# Design review: a nanobody against an ArsC family transcriptional regulator

Target, an ArsC family transcriptional regulator: MRDIKRENPTEEELQAWHKKSGLPLKCFFNTSGQQYKELNLSKKLPSMSEDEQFALLASSGMLVRRPILTGEDFVLVGF

Starting nanobody, numbered sequentially like the target: QVQLQESGGGLVQAGGSLRLSCAASGRSISNDIMGWFRQAPGKEREFVAAVNSSGDRTYYADSVKGRFTISRDNAKNTVFLQMNSLKPEDTAVYYCAGLLLDLSDDSDDIRAYWGKGTQVTVSS

All structures and binding outcomes here were predicted by computer, and none was measured in an experiment.

Trial 1. I33V/L99T/L103I/D108A changed binder Ile33 and Leu99, both against target Phe79, and Leu103, against target Pro24, Lys26 and Cys27. It also removed Asp108, which formed a salt bridge with target Lys26 and hydrogen bonds with Thr31 and Tyr36. The variant scored level with the starting design, which remained the incumbent. The binder shifted, Ile103 disengaged and Ala108 met target Pro24. A new salt bridge from binder Asp109 to target Arg65 may have offset the losses.

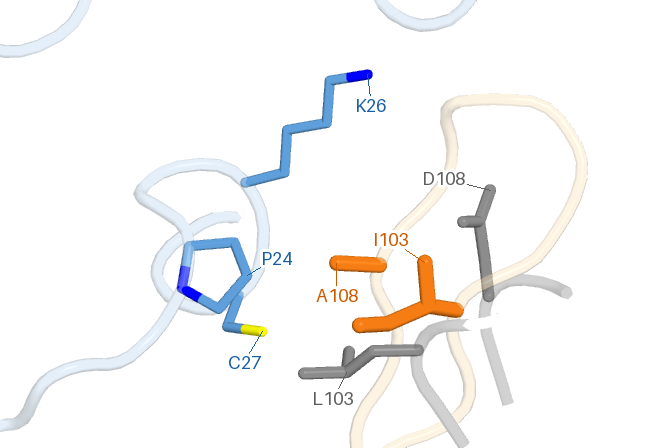
D108A/L103I near target Pro24, Lys26 and Cys27, with old side chains gray, new ones orange and target residues blue. In every panel, a dashed line is a polar contact in that particular model; the description keeps to bonds found in a majority of the models.

Trial 2. I33R/G35R/L99S/D108N replaced three binder residues at or near target Phe79, along with the aspartate paired with target Lys26. Together they were predicted to diminish binding sharply, and no reliable bound structure emerged. Two long, charged arginines probably suited the surroundings of that aromatic ring poorly.

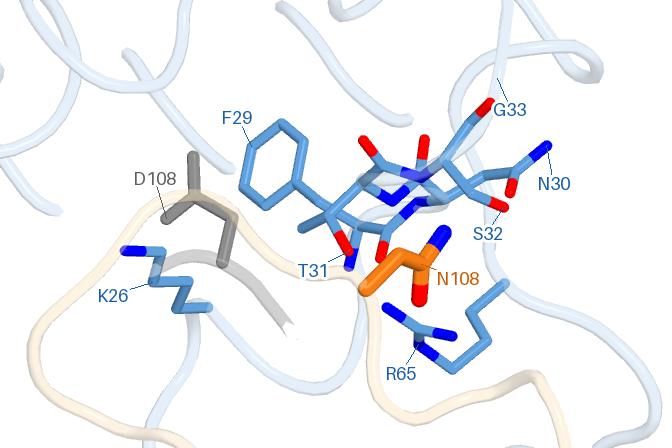
D108N overlaid on the earlier pose, near target Lys26, Thr31 and Arg65.

Trial 3. A50Y/Y59I/G98Y/D108S altered binder Tyr59, which lay on target Phe74 and Leu76, and the salt-bridging Asp108. Binder Ala50 and Gly98 had only grazed target Leu76 and Phe79, respectively. The variant scored far below the incumbent and could not be placed with confidence. Tyrosines at two small positions may have crowded the interface.

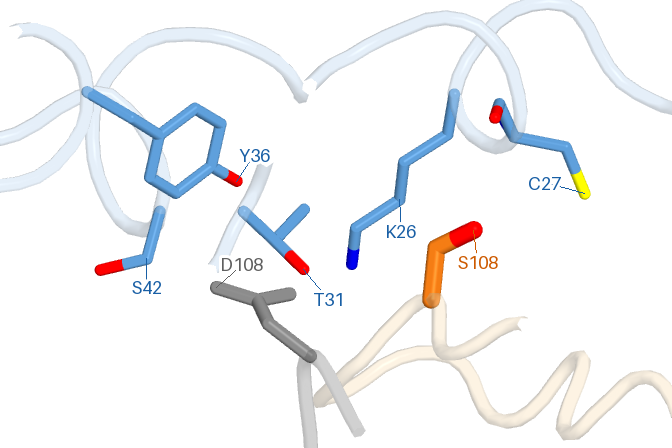
D108S beside target Lys26, Thr31, Tyr36 and Ser42.

Trial 4. Y59F/G98N took the hydroxyl from the binder ring resting on target Phe74 and Leu76, and added a side chain near target Phe79. A much weaker binder was expected, with no dependable pose. Losing glycine's backbone freedom was a plausible cause, though the hydroxyl could also have mattered.

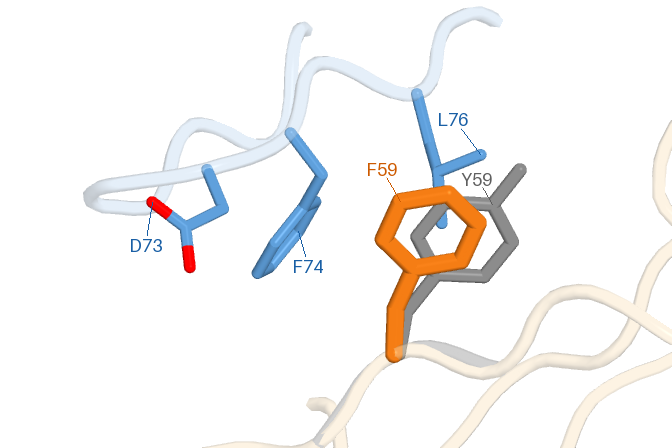
Y59F overlaid on the earlier pose, with target Asp73, Phe74 and Leu76.

Trial 5. A50F/Y59K/L103F/S107R changed two binder residues by target Leu76 and two by target Lys26, including Ser107, whose backbone hydrogen-bonded to that lysine. The design scored below the incumbent. Phe50 rested on target Leu76, while Lys59 left it and bonded to the backbone of target Asp73. Phe103 lost target Cys27, and Arg107 held no lasting contact. The new interactions apparently did not repay these losses.

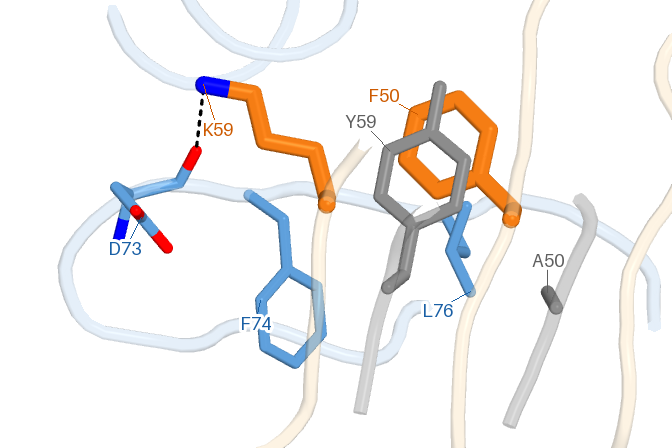
Y59K/A50F beside target Asp73, Phe74 and Leu76.

Trial 6. A97I/S107Y enlarged binder Ala97, which touched target Phe79, and Ser107, the backbone partner of target Lys26. The pair was predicted to diminish binding greatly. No trustworthy complex resulted, perhaps because isoleucine needed more room than the target ring left.

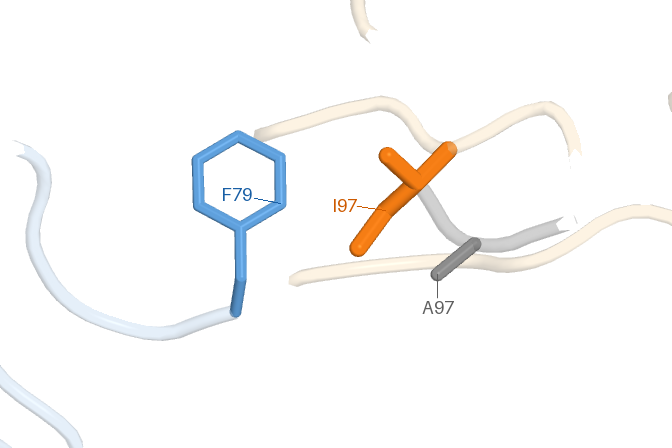
A97I next to target Phe79.

Trial 7. R111D/A112S reversed the charge of binder Arg111, which had no stable partner, and added a hydroxyl to Ala112, against target Phe79. Predicted binding was essentially unchanged, and the incumbent stayed. Ser112 kept the ring contact. Binder Asp108 let go of target Tyr36 and Ser42, suggesting that those contacts were dispensable.

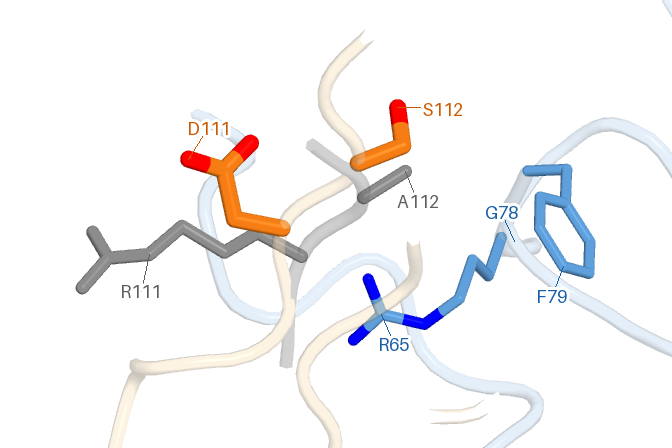
A112S/R111D with target Arg65, Gly78 and Phe79.

Trial 8. G35F/R57N/Y59F/R111N changed binder Gly35, near target Phe79; Arg57, which brushed target Lys20, Ser21 and Asp73; Tyr59, on target Phe74 and Leu76; and the unengaged Arg111. It scored far below the incumbent, leaving the binding mode unresolved. As in trial 2, bulk at position 35 was a suspect.

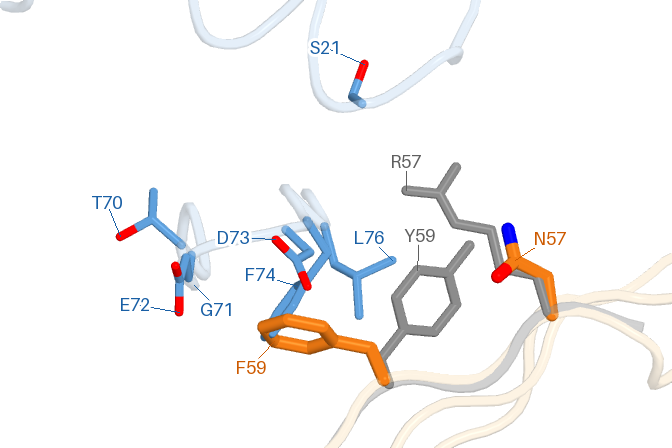
Y59F/R57N overlaid on the earlier pose, near target Ser21, Asp73, Phe74 and Leu76.

Trial 9. M34I/G35P/A97L/L99G reworked the binder around target Phe79, which Ala97 and Leu99 pressed against and the other two skimmed. This was expected to be a far weaker binder, and no pose was convincing. Proline may have distorted the strand, while leucine and glycine redistributed bulk around the ring.

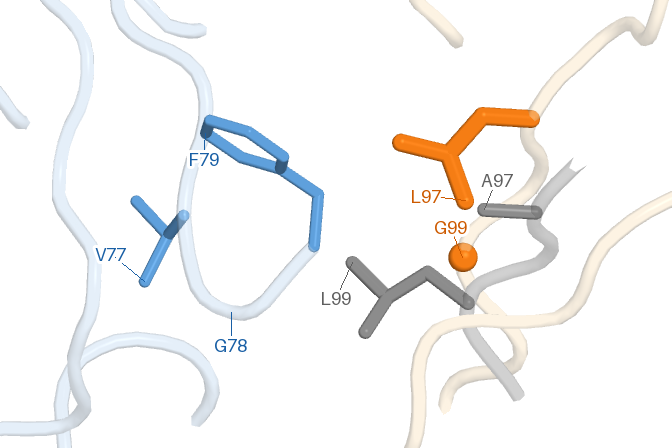
L99G/A97L beside target Val77, Gly78 and Phe79.

Trial 10. L99V/L100V/I110S/A112G shortened four side chains in the binder's CDR3 loop. Leu99 and Ala112 had touched target Phe79, Ile110 had lain against target Lys26 and Arg65, and Leu100 had been unengaged. The set was predicted to boost binding and became the incumbent. In a shifted pose, Ser110 hydrogen-bonded to target Asn30 and Ser32, the Val100 backbone to target Arg65, and the Gly112 backbone to that of target Gly78. Val99 preserved the packing on target Gly78 and Phe79, while binder Asp108 lost its salt bridge. Smaller side chains probably let the loop settle close enough to make the new bonds.

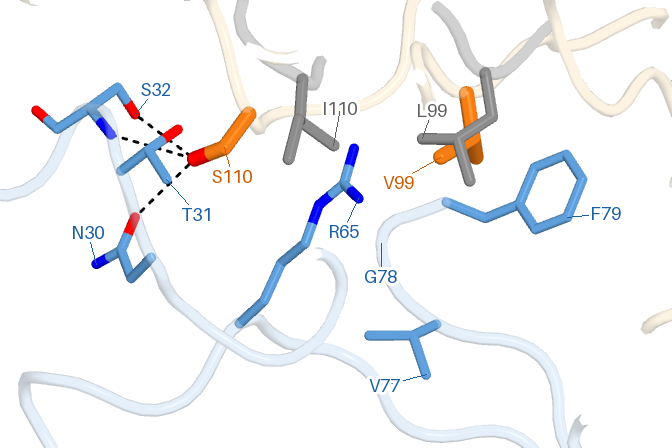
I110S/L99V with target Asn30, Ser32, Arg65, Gly78 and Phe79.

Trial 11. Y59H/V100L/L101K/R111I replaced binder Tyr59, on target Phe74 and Leu76; Val100, bonded to target Arg65; Leu101, on target Leu23; and the marginal Arg111. The result scored far below the new incumbent, without a credible pose. Histidine and lysine may have been too polar for those hydrophobic contacts.

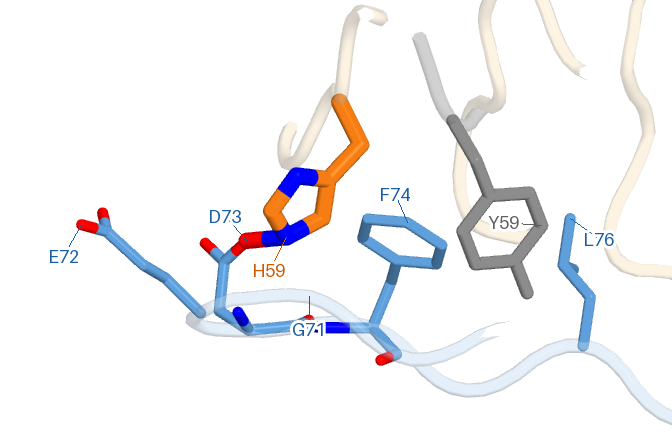
Y59H near target Asp73, Phe74 and Leu76.

Trial 12. Y59A/G98N removed the binder ring covering target Phe74 and Leu76 and again put asparagine near target Phe79. The changes were predicted to diminish binding severely, and the complex was uncertain. Either lost packing or strain at position 98 could have been responsible.

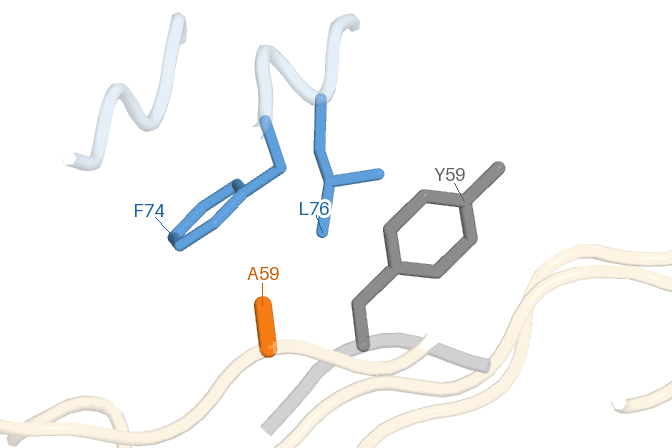
Y59A beside target Phe74 and Leu76.

Trial 13. G98A/L103I/S110T/R111Q changed binder Leu103, which engaged target Lys26, Thr31 and Arg65, and Ser110, bonded to target Asn30, Ser32 and Arg65, plus the lightly contacting Gly98 and Arg111. A weaker binder was expected. Ile103 merely brushed target Lys26, and Thr110 kept bonds to target Ser32 and Arg65 but lost Asn30. Branching close to the backbone may have fitted both sites less well.

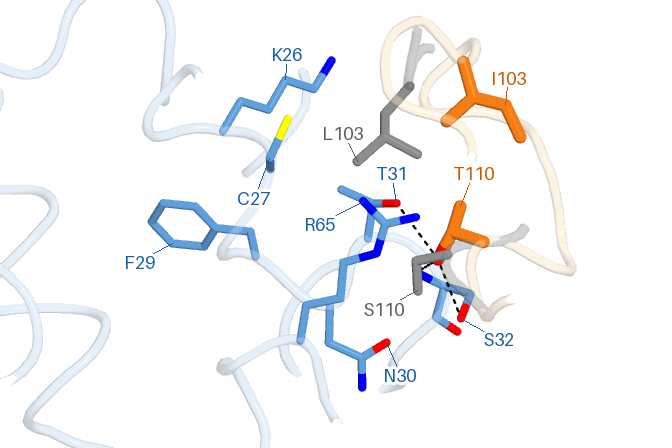
S110T/L103I with target Lys26, Asn30, Thr31, Ser32 and Arg65.

Trial 14. A50V/L101W/L103V/R111N exchanged binder Leu101, on target Leu23, and Leu103, on target Thr31 and Arg65, along with the peripheral Ala50 and Arg111. It scored far below the incumbent and gave no reliable structure. Tryptophan was possibly too large, or valine at 103 too short.

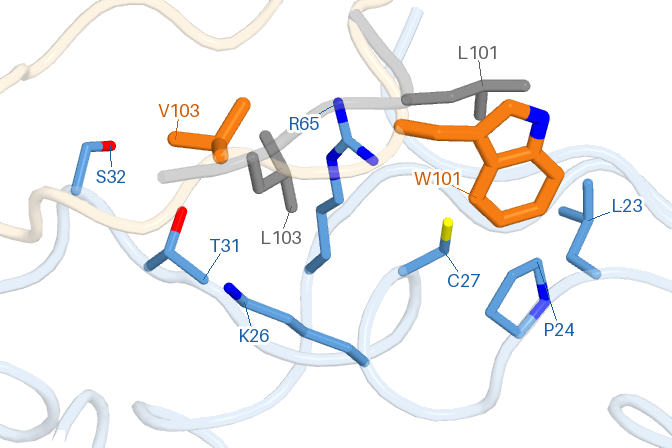
L101W/L103V overlaid on the earlier pose, near target Leu23, Lys26, Cys27 and Arg65.

Trial 15. G98A/S110H added a methyl group near target Phe79 and replaced the binder serine bonded to target Asn30 and Ser32. The pair was predicted to diminish binding. His110 traded those bonds for one to target Thr31, binder Leu103 came off target Arg65, and Ala98 gained nothing. Histidine may have been too bulky, although G98A, shared with trial 13, could have explained both results.

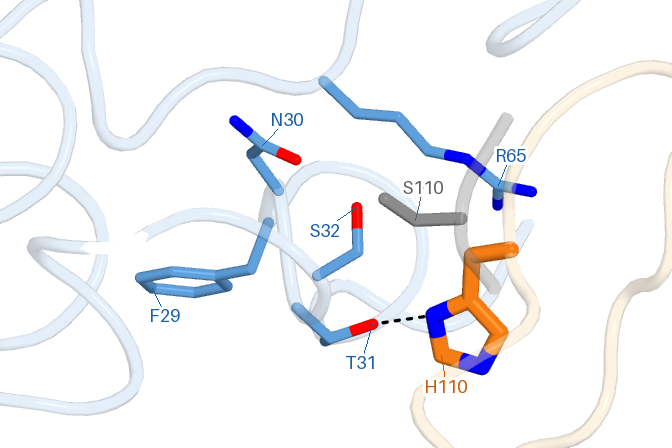
S110H among target Asn30, Thr31, Ser32 and Arg65.

Trial 16. L101I/G112S altered binder Leu101, against target Leu23, and Gly112, paired through its backbone with target Gly78. The variant scored about even with the incumbent and was not carried forward. Ile101 grazed target Cys27, Ser112 leaned on target Phe79, and binder Ser110 lost hydrogen bonds to target Asn30, Ser32 and Arg65. The contacts did not explain why this cost so little.

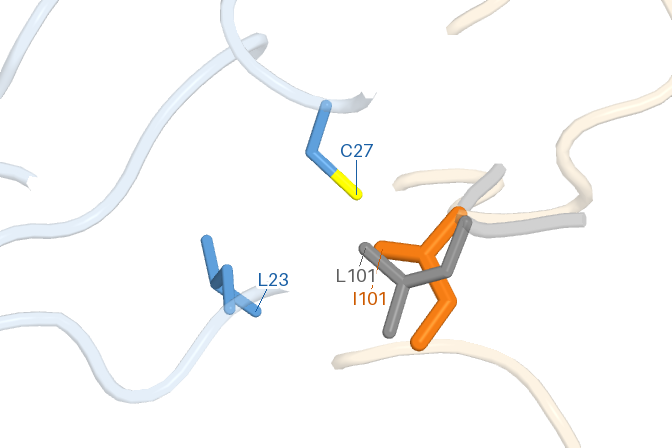
L101I near target Leu23 and Cys27.

Trial 17. N31T/L101V/S107T/R111D changed binder Leu101, on target Leu23; Arg111, which skimmed target Ser32 and Gly78; and the unengaged Asn31 and Ser107. Expected to be a stronger binder, this design became the incumbent. Val101 contacted target Leu23, Pro24 and Cys27, and binder Leu103 gained packing on target Lys26. The other new residues made little or no contact, so a snugger fit of valine was a likely but unisolated cause.

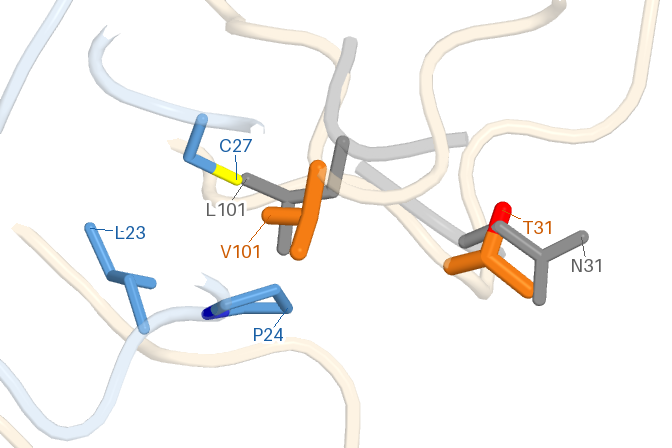
L101V/N31T with target Leu23, Pro24 and Cys27.

Trial 18. M34V/S53G trimmed binder Met34, which only brushed target Phe79, and Ser53, which had no steady partner. The variant scored above the incumbent and replaced it. Neither new residue engaged the target, but binder Arg57 bonded to the backbone of target Asp73, and the Ser110 backbone to target Ser32. The benefit was presumably indirect, through loop shape.

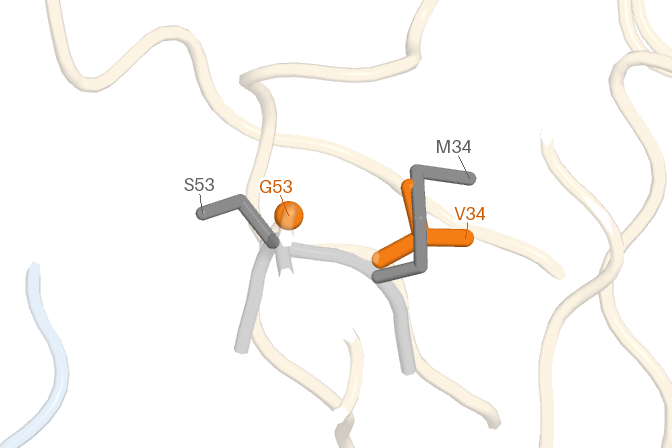
M34V/S53G, with no target residue close enough to draw.

Trial 19. V100S/V101I/S104T/S110L changed binder Val100, bonded to target Arg65; Val101, on target Leu23 and Cys27; Ser104, near target Lys26; and Ser110, bonded to target Asn30, Thr31, Ser32 and Arg65. A far weaker binder was expected. Ser100 kept the backbone bond and Thr104 stayed marginal, but Ile101 loosened and Leu110 only grazed target Arg65. Leucine's bulk and lack of a hydroxyl probably disrupted the polar network.

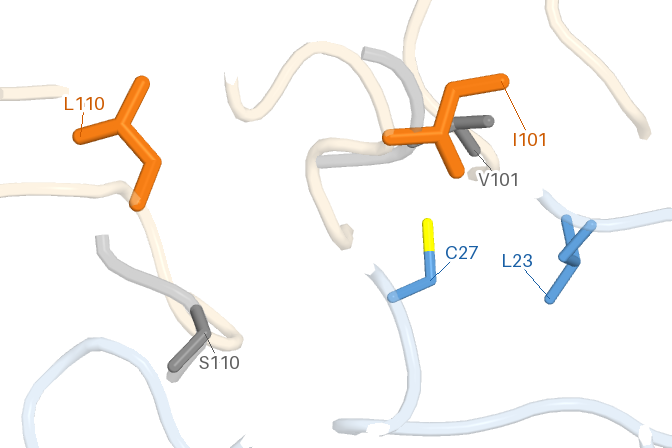
S110L/V101I near target Leu23 and Cys27, with the old binder overlaid on the new pose.

The best design came from trial 18. It carried N31T/M34V/S53G/L99V/L100V/L101V/S107T/I110S/R111D/A112G and was expected to be a far stronger binder than the starting nanobody.

Final sequence: QVQLQESGGGLVQAGGSLRLSCAASGRSISTDIVGWFRQAPGKEREFVAAVNGSGDRTYYADSVKGRFTISRDNAKNTVFLQMNSLKPEDTAVYYCAGVVVDLSDDTDDSDGYWGKGTQVTVSS

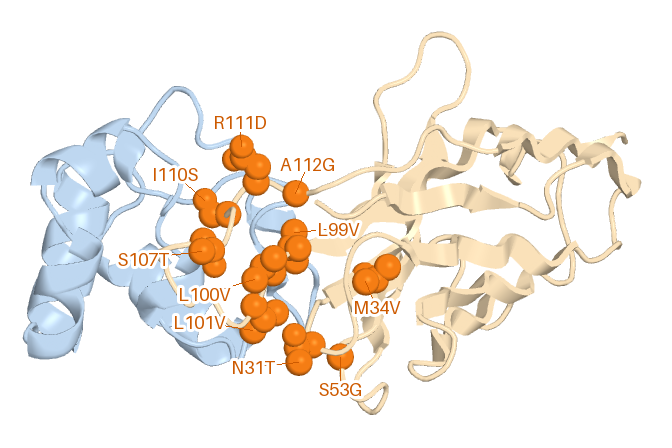
The final complex, with the target pale blue, the binder pale orange and side chains that differ from the start as orange spheres.

The predictions favored a hydrophobic binder face over target Leu69, Phe74, Leu76 and Phe79. Binder Ile33, Phe37, Ala97, Val99 and Trp114 surrounded target Phe79, while the rings of binder Phe47 and Tyr59 covered target Phe74 and Leu76.

They also favored compact side chains in CDR3. These were a small hydrogen-bonding serine at 110 for target Asn30 to Ser32, valine at 101 for target Leu23 and Cys27, and Val100 and Gly112, whose backbones reached target Arg65 and Gly78. Leucine at 103 supplied packing on target Lys26, Cys27 and Arg65, and binder Asp105 ended up making the salt bridge to target Lys26. Some polar contacts could be lost at little predicted cost.

The predictions disfavored every variant that enlarged binder Gly35, Ala50, Ala97 or Gly98, replaced Tyr59, or put a larger residue in place of Ser110. Those changes always came with others, so they marked risks to avoid without establishing any single cause.